The target was a bacterial Rrf2 family transcriptional regulator.

Target sequence: MEAIRRNTDYALRIVVGLTCNYGKGLLSAKTLAEDADISFGLAAKLLQKLASAKLVKSVMGKDGGFELAKNPANIRLYDVIAAIQGNLYLNRCLADPKSCPKSPKCPIGKKLVGLQNYIEQYLKDITLNELLK

Starting minibinder: GPMTFEEMEDRGDEDLAAAIAGNPELEMALVNVLGEIFDDDDPEAAELEQEKSLTFGSVAAAYKRRYAKLQKTDPAKAAELERKMDNFLSLLQQ

Modelled complex:
Amino acid sequence: MEAIRRNTDYALRIVVGLTCNYGKGLLSAKTLAEDADISFGLAAKLLQKLASAKLVKSVMGKDGGFELAKNPANIRLYDVIAAIQGNLYLNRCLADPKSCPKSPKCPIGKKLVGLQNYIEQYLKDITLNELLK
Amino acid sequence: GPMTFEEMEDRGDEDLAAAIAGNPELEMALVNVLGEIFDDDDPEAAELEQEKSLTFGSVAAAYKRRYAKLQKTDPAKAAELERKMDNFLSLLQQ
């Protein structure tokens, strides 16, 4: 199982498309689905999750569509990942400490928390704008 | 007036995404409904979200399954899903 889930990859495709088009108009859900090579239903699910996280907004009206809710230089890669799959955990013990027989005193768990925080910060330091470079 | 849920069901295999294409308000209303129908813990919803073509009948069937499950497990979410479907149906009649 990948640390970055499949639907998160698809959401990243959607936001890259929106980043490329930022300031150039709006994109329809149909266009975003086609460009990401996913079904309309999956694109709809992902767009709703992104909108709920305030990363994407819809513009109403005949010429409406979707755009990034703010400048891509101010949207972190972490924000997109979290919107789709929540916090990124290295293993089940870190995700659900109550399910781990050694938590909270596990020495392996203590080191993995440190690595998890490092990975999280790395993803927080990357903006959508930087993906286009 | 507003389209009823039964009228939506009766359109059956008609392509829903094609029927609302070019209408961003309808697209957004449908996106709001689908966001609640596609439960990560429901494998039948996962199959629907992967289909290339959404039909009126398939979305109606998925809504009924999700609504019935939510009424038993989380009535507040069931009510929210119902409001989103009602909003979508009302826009289909405009």

All structures and outcomes below were computed, and no binding was measured.

## Mutant 1: E27D

Glu27, in binder helix 3, hydrogen-bonded to the backbone of target Ala29. Shortening it to aspartate gave a predicted gain, and the mutant became the running best. Asp27 bonded to the backbone of target Ala29 and Lys30 and lay against Ser28, Ala29 and Phe40. Binder Ile20 and Ala21 also gained contacts, although Glu49 lost a backbone bond to target Leu42. The shorter side chain probably let the binder sit closer here.

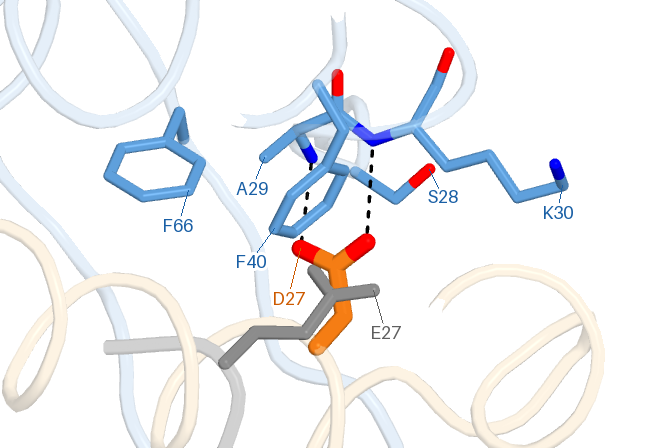
E27D (old side chain gray, new orange) is shown with target Ser28, Ala29, Lys30 and Phe40 (blue). The close-ups each come from a single predicted structure, whose polar contacts are dashed; the text goes by what most predictions agree on, which may be fewer bonds.

## Mutant 2: V31M

Val31, in binder helix 3, rested against target Phe40, Ala44, Gln48 and Phe66, and its backbone hydrogen-bonded to Gln48. Methionine was strongly disfavored by the calculation. No reliable complex emerged, suggesting that the site lacked room for a longer chain.

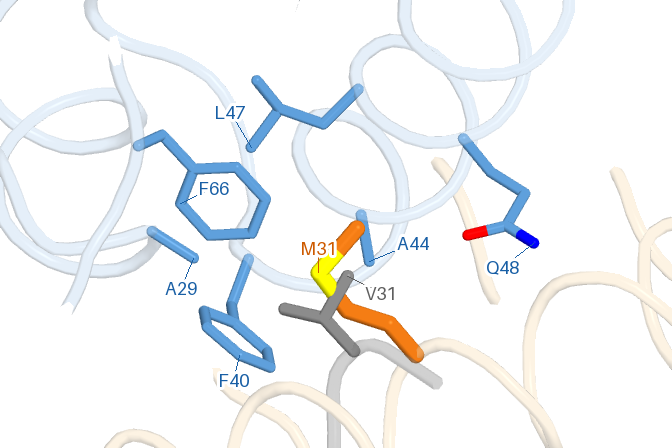
V31M is shown with target Phe40, Ala44, Gln48 and Phe66.

## Mutant 3: V31F

The same binder valine, beside target Phe40, Ala44 and Phe66, was changed to phenylalanine. The result was a large predicted loss. The binder again could not be placed with confidence. Both replacements were hydrophobic but larger than valine, so size was the likely obstacle.

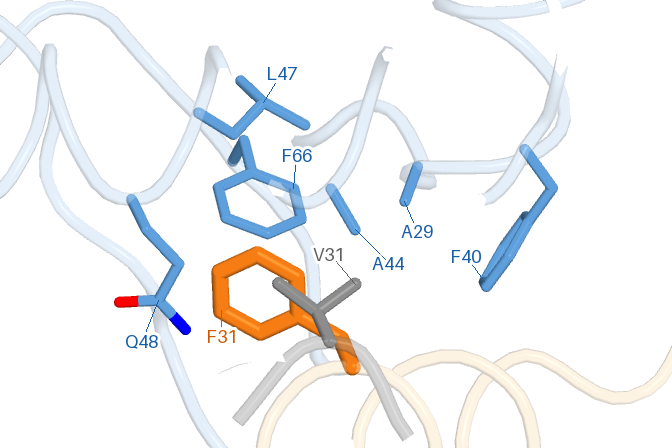
V31F is shown with target Phe40, Ala44, Gln48 and Phe66.

## Mutant 4: I20M

Ile20, in binder helix 2, leaned on target Phe40. The methionine mutant ranked far lower. Its binding mode was uncertain, perhaps because a flexible, unbranched chain supported the aromatic ring less well than compact isoleucine.

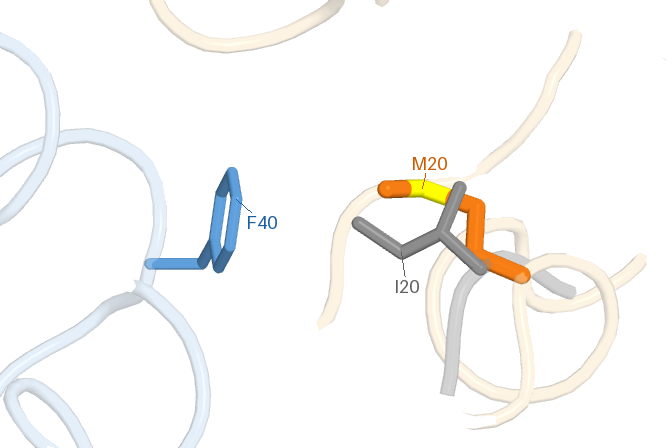
I20M is shown with target Phe40.

## Mutant 5: A17E/L34P

Ala17, in binder helix 2, grazed target Lys30, while Leu34, in helix 3, contacted target Phe40 and Ala44. The double mutant underperformed badly in silico and yielded no dependable pose. Proline lacks the backbone NH that a helix uses for hydrogen bonding and may have distorted helix 3, but the effects of the two substitutions could not be separated.

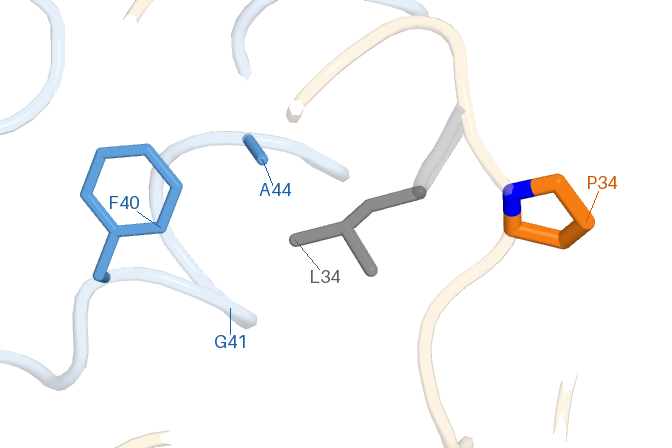
L34P, laid onto the earlier design's pose, is shown with target Phe40, Gly41 and Ala44.

## Mutant 6: A17P

Binder Ala17, at the fringe of target Lys30, was next replaced with proline. The ranking was essentially unchanged, and the running best was retained. Pro17 reached target Phe40 while binder Ile20 lost touch with it, and binder Glu49 recovered its backbone bond to target Leu42. These shifts may have offset one another.

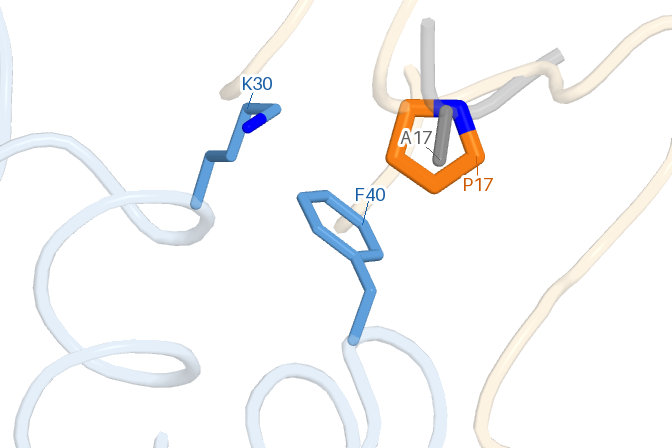
A17P is shown with target Lys30 and Phe40.

## Mutant 7: E49F

Glu49, in binder helix 4, formed a salt bridge with target Lys45 and hydrogen-bonded through its backbone to target Ser39. Phenylalanine was disfavored by the calculation. No trustworthy pose was found, plausibly because a bulky, uncharged ring could not replace the ion pair.

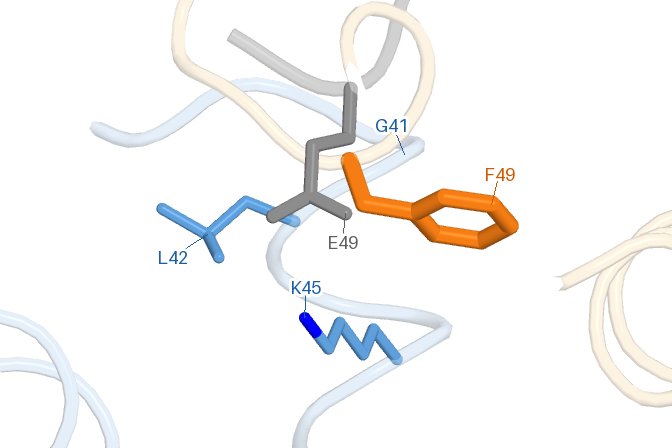
E49F is shown with target Gly41, Leu42 and Lys45.

## Mutant 8: F38L

Phe38, in binder helix 3, covered target Gly41 and Lys45. The leucine mutant outperformed the running best in silico and replaced it. Leu38 kept both contacts, and binder Glu49 regained its backbone bond to target Leu42. The smaller hydrophobe may have let this region settle closer, although that bond had also returned in A17P without benefit.

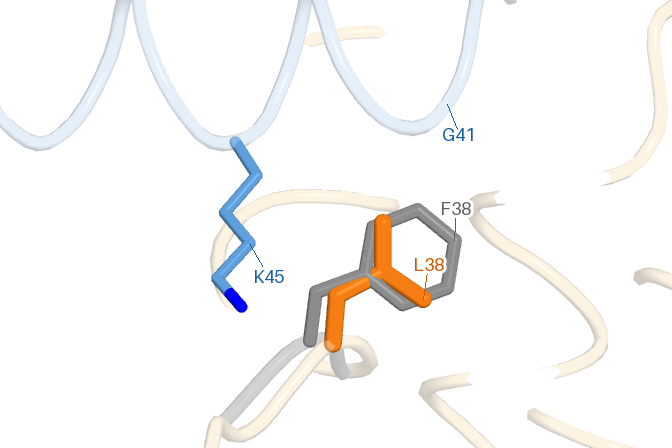
F38L is shown with target Gly41 and Lys45.

## Mutant 9: M28F

Met28, in binder helix 3, lay across the target's strand residues Ser58, Val59 and Gly65 and the adjoining Met60. Phenylalanine ranked lower. The ring kept target Ser58 and Met60 and reached Phe66, but gave up Val59 and Gly65. Flexible methionine probably followed this surface better than a rigid ring could.

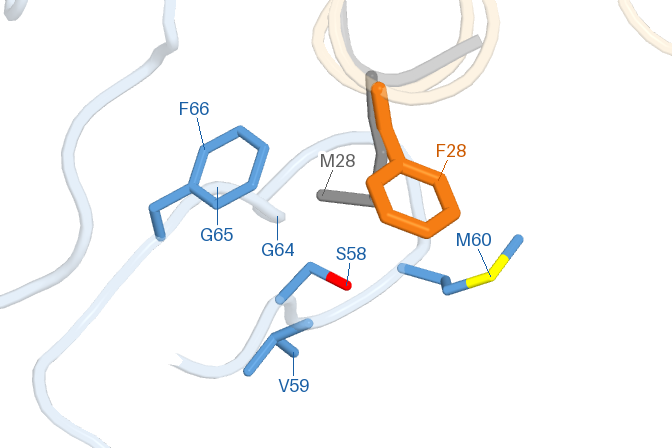
M28F is shown with target Ser58, Val59, Met60, Gly65 and Phe66.

## Mutant 10: I20Y

Binder Ile20, which contacted target Phe40, was changed to tyrosine. A large predicted loss followed. Tyr20 only brushed Phe40. Binder Met28 gained target Phe66, but binder Ala21 and Asp27 lost target Lys30 and Ser28, respectively. Together with I20M, this suggested a preference for isoleucine's compact, branched shape.

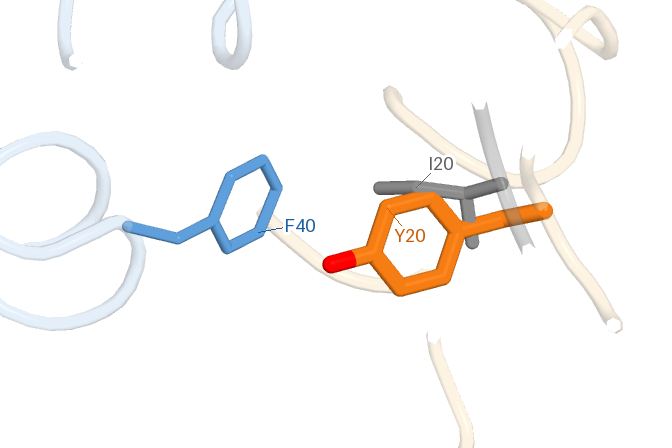
I20Y is shown with target Phe40.

## Mutant 11: D10A/G35A

Asp10, in binder helix 1, had no consistent target contact, and Gly35, in helix 3, was only just within reach of target Gln48. The pair of alanines was favored by the calculation, making this mutant the running best. Ala35 now packed against Gln48, while Ala10 still had no steady partner. Binder Met28 exchanged target Val59 for Phe66, binder Leu38 gained a backbone hydrogen bond to target Lys45, and binder Lys52 reached target Ile38, though binder Leu34 lost target Ala44. Alanine may have filled a small gap and stiffened helix 3, but neither substitution was tested alone.

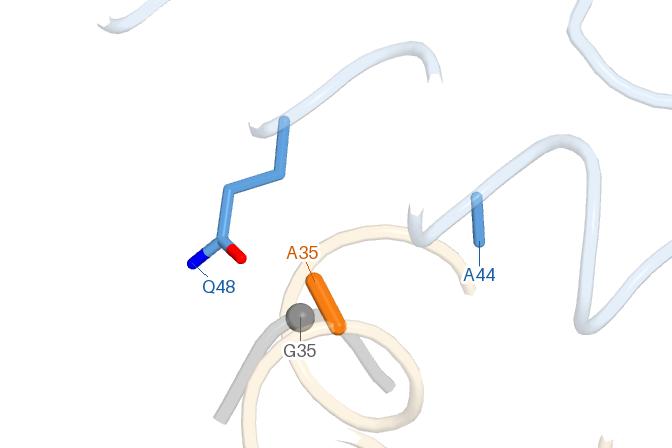
G35A is shown with target Ala44 and Gln48.

## Mutant 12: D15S/E82K

Neither Asp15, in a binder loop, nor Glu82, in helix 6, touched the target steadily. The double mutant underperformed in silico. The new residues also lacked stable contacts. At target Lys45, a salt bridge from binder Asp40 appeared and the backbone bond from binder Leu38 disappeared. The contacts did not clearly explain the loss.

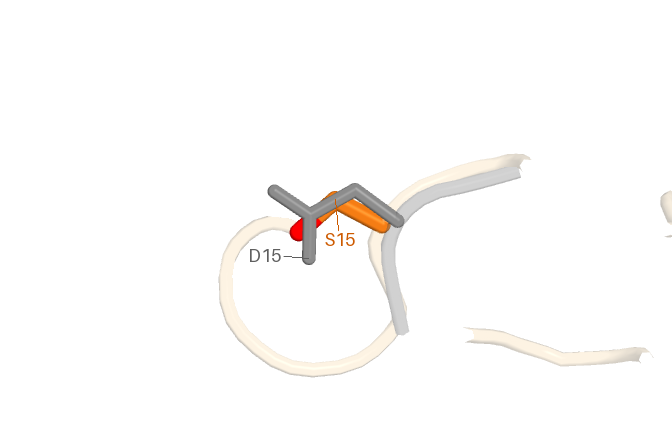
D15S is shown, with no target residue close enough to be drawn.

## Mutant 13: A21E

Ala21, in a binder loop, sat against target Lys30. Glutamate was neither favored nor disfavored, so the running best stood. Glu21 kept the contact and added a salt bridge to Lys30, but also approached target Glu34. Attraction and repulsion may have cancelled.

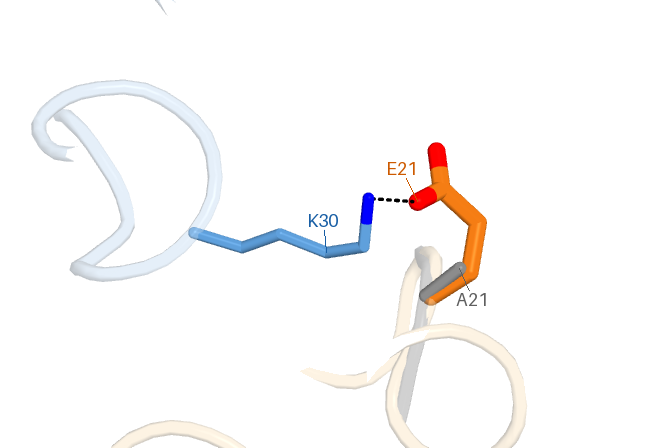
A21E is shown with target Lys30.

## Mutant 14: E49D

Binder Glu49 paired with target Lys45, lay against Leu42, and bonded through its backbone to Ser39 and Leu42. The aspartate mutant ranked far lower. Asp49 preserved the salt bridge and the Ser39 bond but lost both interactions with Leu42, and binder Lys52 lost target Ile38. Taken with E49F, this implied that the position needed glutamate's reach as well as its charge.

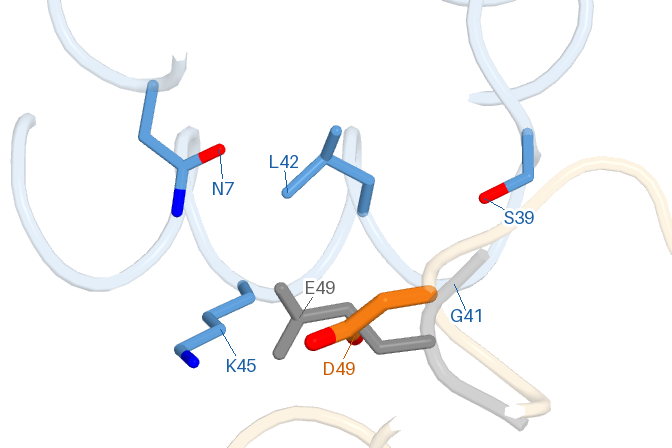
E49D is shown with target Ser39, Leu42 and Lys45.

## Mutant 15: Q50E

Gln50, in binder helix 4, lightly touched target Ser39 and Leu42. Glutamate brought a predicted loss. Glu50 only skimmed Ser39, binder Pro24 lost target Gly64, and binder Leu38 lost its bond to target Lys45. A charge without a partner may have unsettled the pose.

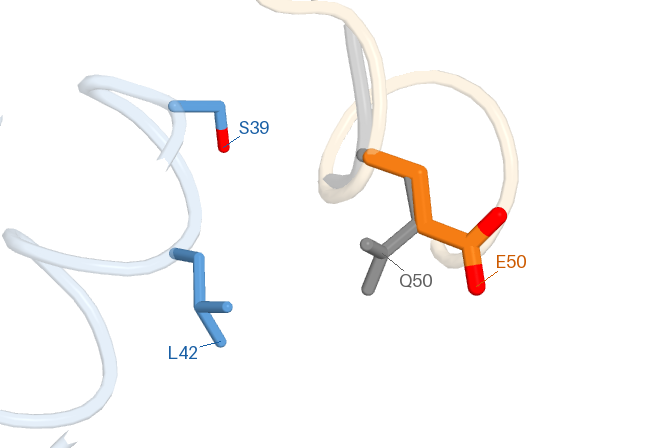
Q50E is shown with target Ser39 and Leu42.

## Mutant 16: A21E/Q50E

Glutamates replaced both binder Ala21, against target Lys30, and binder Gln50, at the edge of target Ser39 and Leu42. The mutant ranked level with the running best and was not carried forward. Glu21 again paired with Lys30 near target Glu34, and Glu50 now formed a salt bridge with target Arg6, while binder Glu49 lost its backbone bond to Leu42. Finding a partner may have removed the cost of Glu50, though how Glu21 enabled this was unclear.

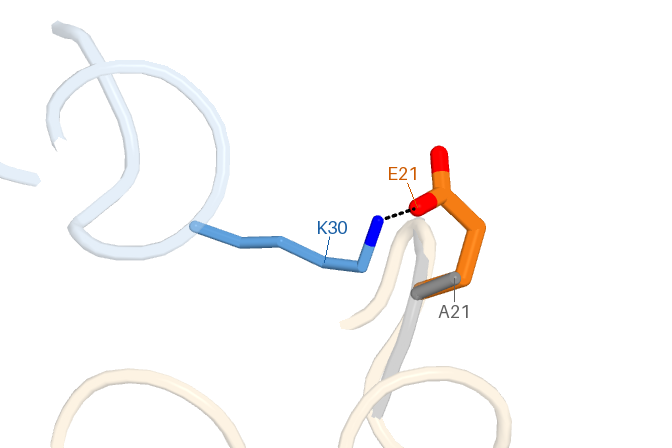
A21E is shown with target Lys30.

## Mutant 17: P24Q

Pro24, in binder helix 3, nestled against the target loop at Lys62 and Gly64. Glutamine was heavily disfavored by the calculation. Gln24 touched Gly64 and hydrogen-bonded to its backbone, but neither it nor binder Glu25 retained Lys62. Binder Leu38 lost its bond to target Lys45, while binder Leu34 and Asp40 gained target Ala44 and Lys45, respectively. Proline's rigid ring probably fitted the loop and set up the start of the helix in a way that the new bond could not replace.

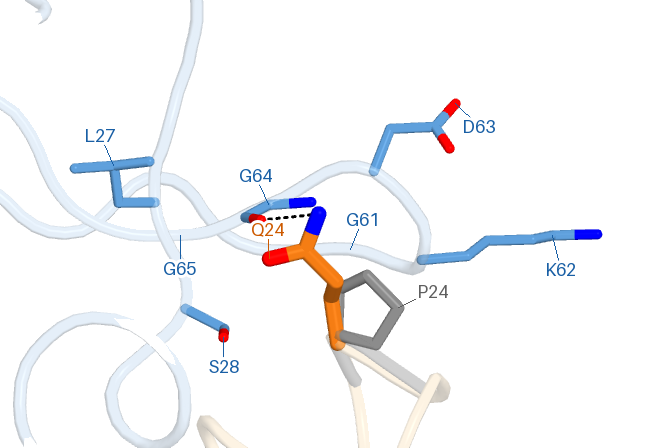
P24Q is shown with target Gly61, Lys62, Asp63 and Gly64.

## The final design

The best design overall was mutant 11, carrying D10A/E27D/G35A/F38L. It ranked far higher than the starting design, and its interface was predicted with confidence.

Final sequence: GPMTFEEMEARGDEDLAAAIAGNPELDMALVNVLAEILDDDDPEAAELEQEKSLTFGSVAAAYKRRYAKLQKTDPAKAAELERKMDNFLSLLQQ

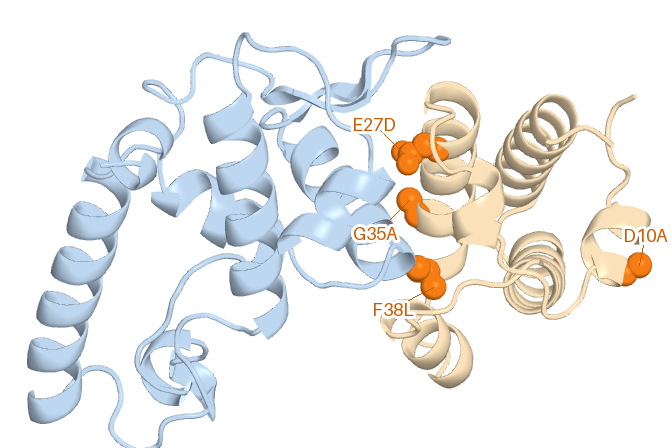
The final complex is shown with the target pale blue, the binder pale orange and the side chains that differ from the start as orange spheres.

The predictions favored a closely fitted binder helix 3 and an aliphatic cover over target Phe40, supplied by binder Ile20, Leu30, Val31, Leu34 and Leu54. On the binder, they preferred rigid proline at 24 against the target's Lys62 loop, short aspartate at 27 for the backbone of target Ala29 and Lys30, flexible methionine at 28 across the strands, and leucine at 38 over target Gly41. Alanine at 35 suited target Gln48, though it was tested only alongside D10A. Position 49 called for a full-length glutamate spanning target Leu42 and Lys45.

The calculation argued against longer or aromatic side chains at binder positions 20 and 31, phenylalanine at 28, glutamine at 24, a shorter or aromatic residue at 49, and probably proline within helix 3. Added salt bridges at the rim brought no predicted gain, so compact side chains that preserved the existing fit were the better choice in these models.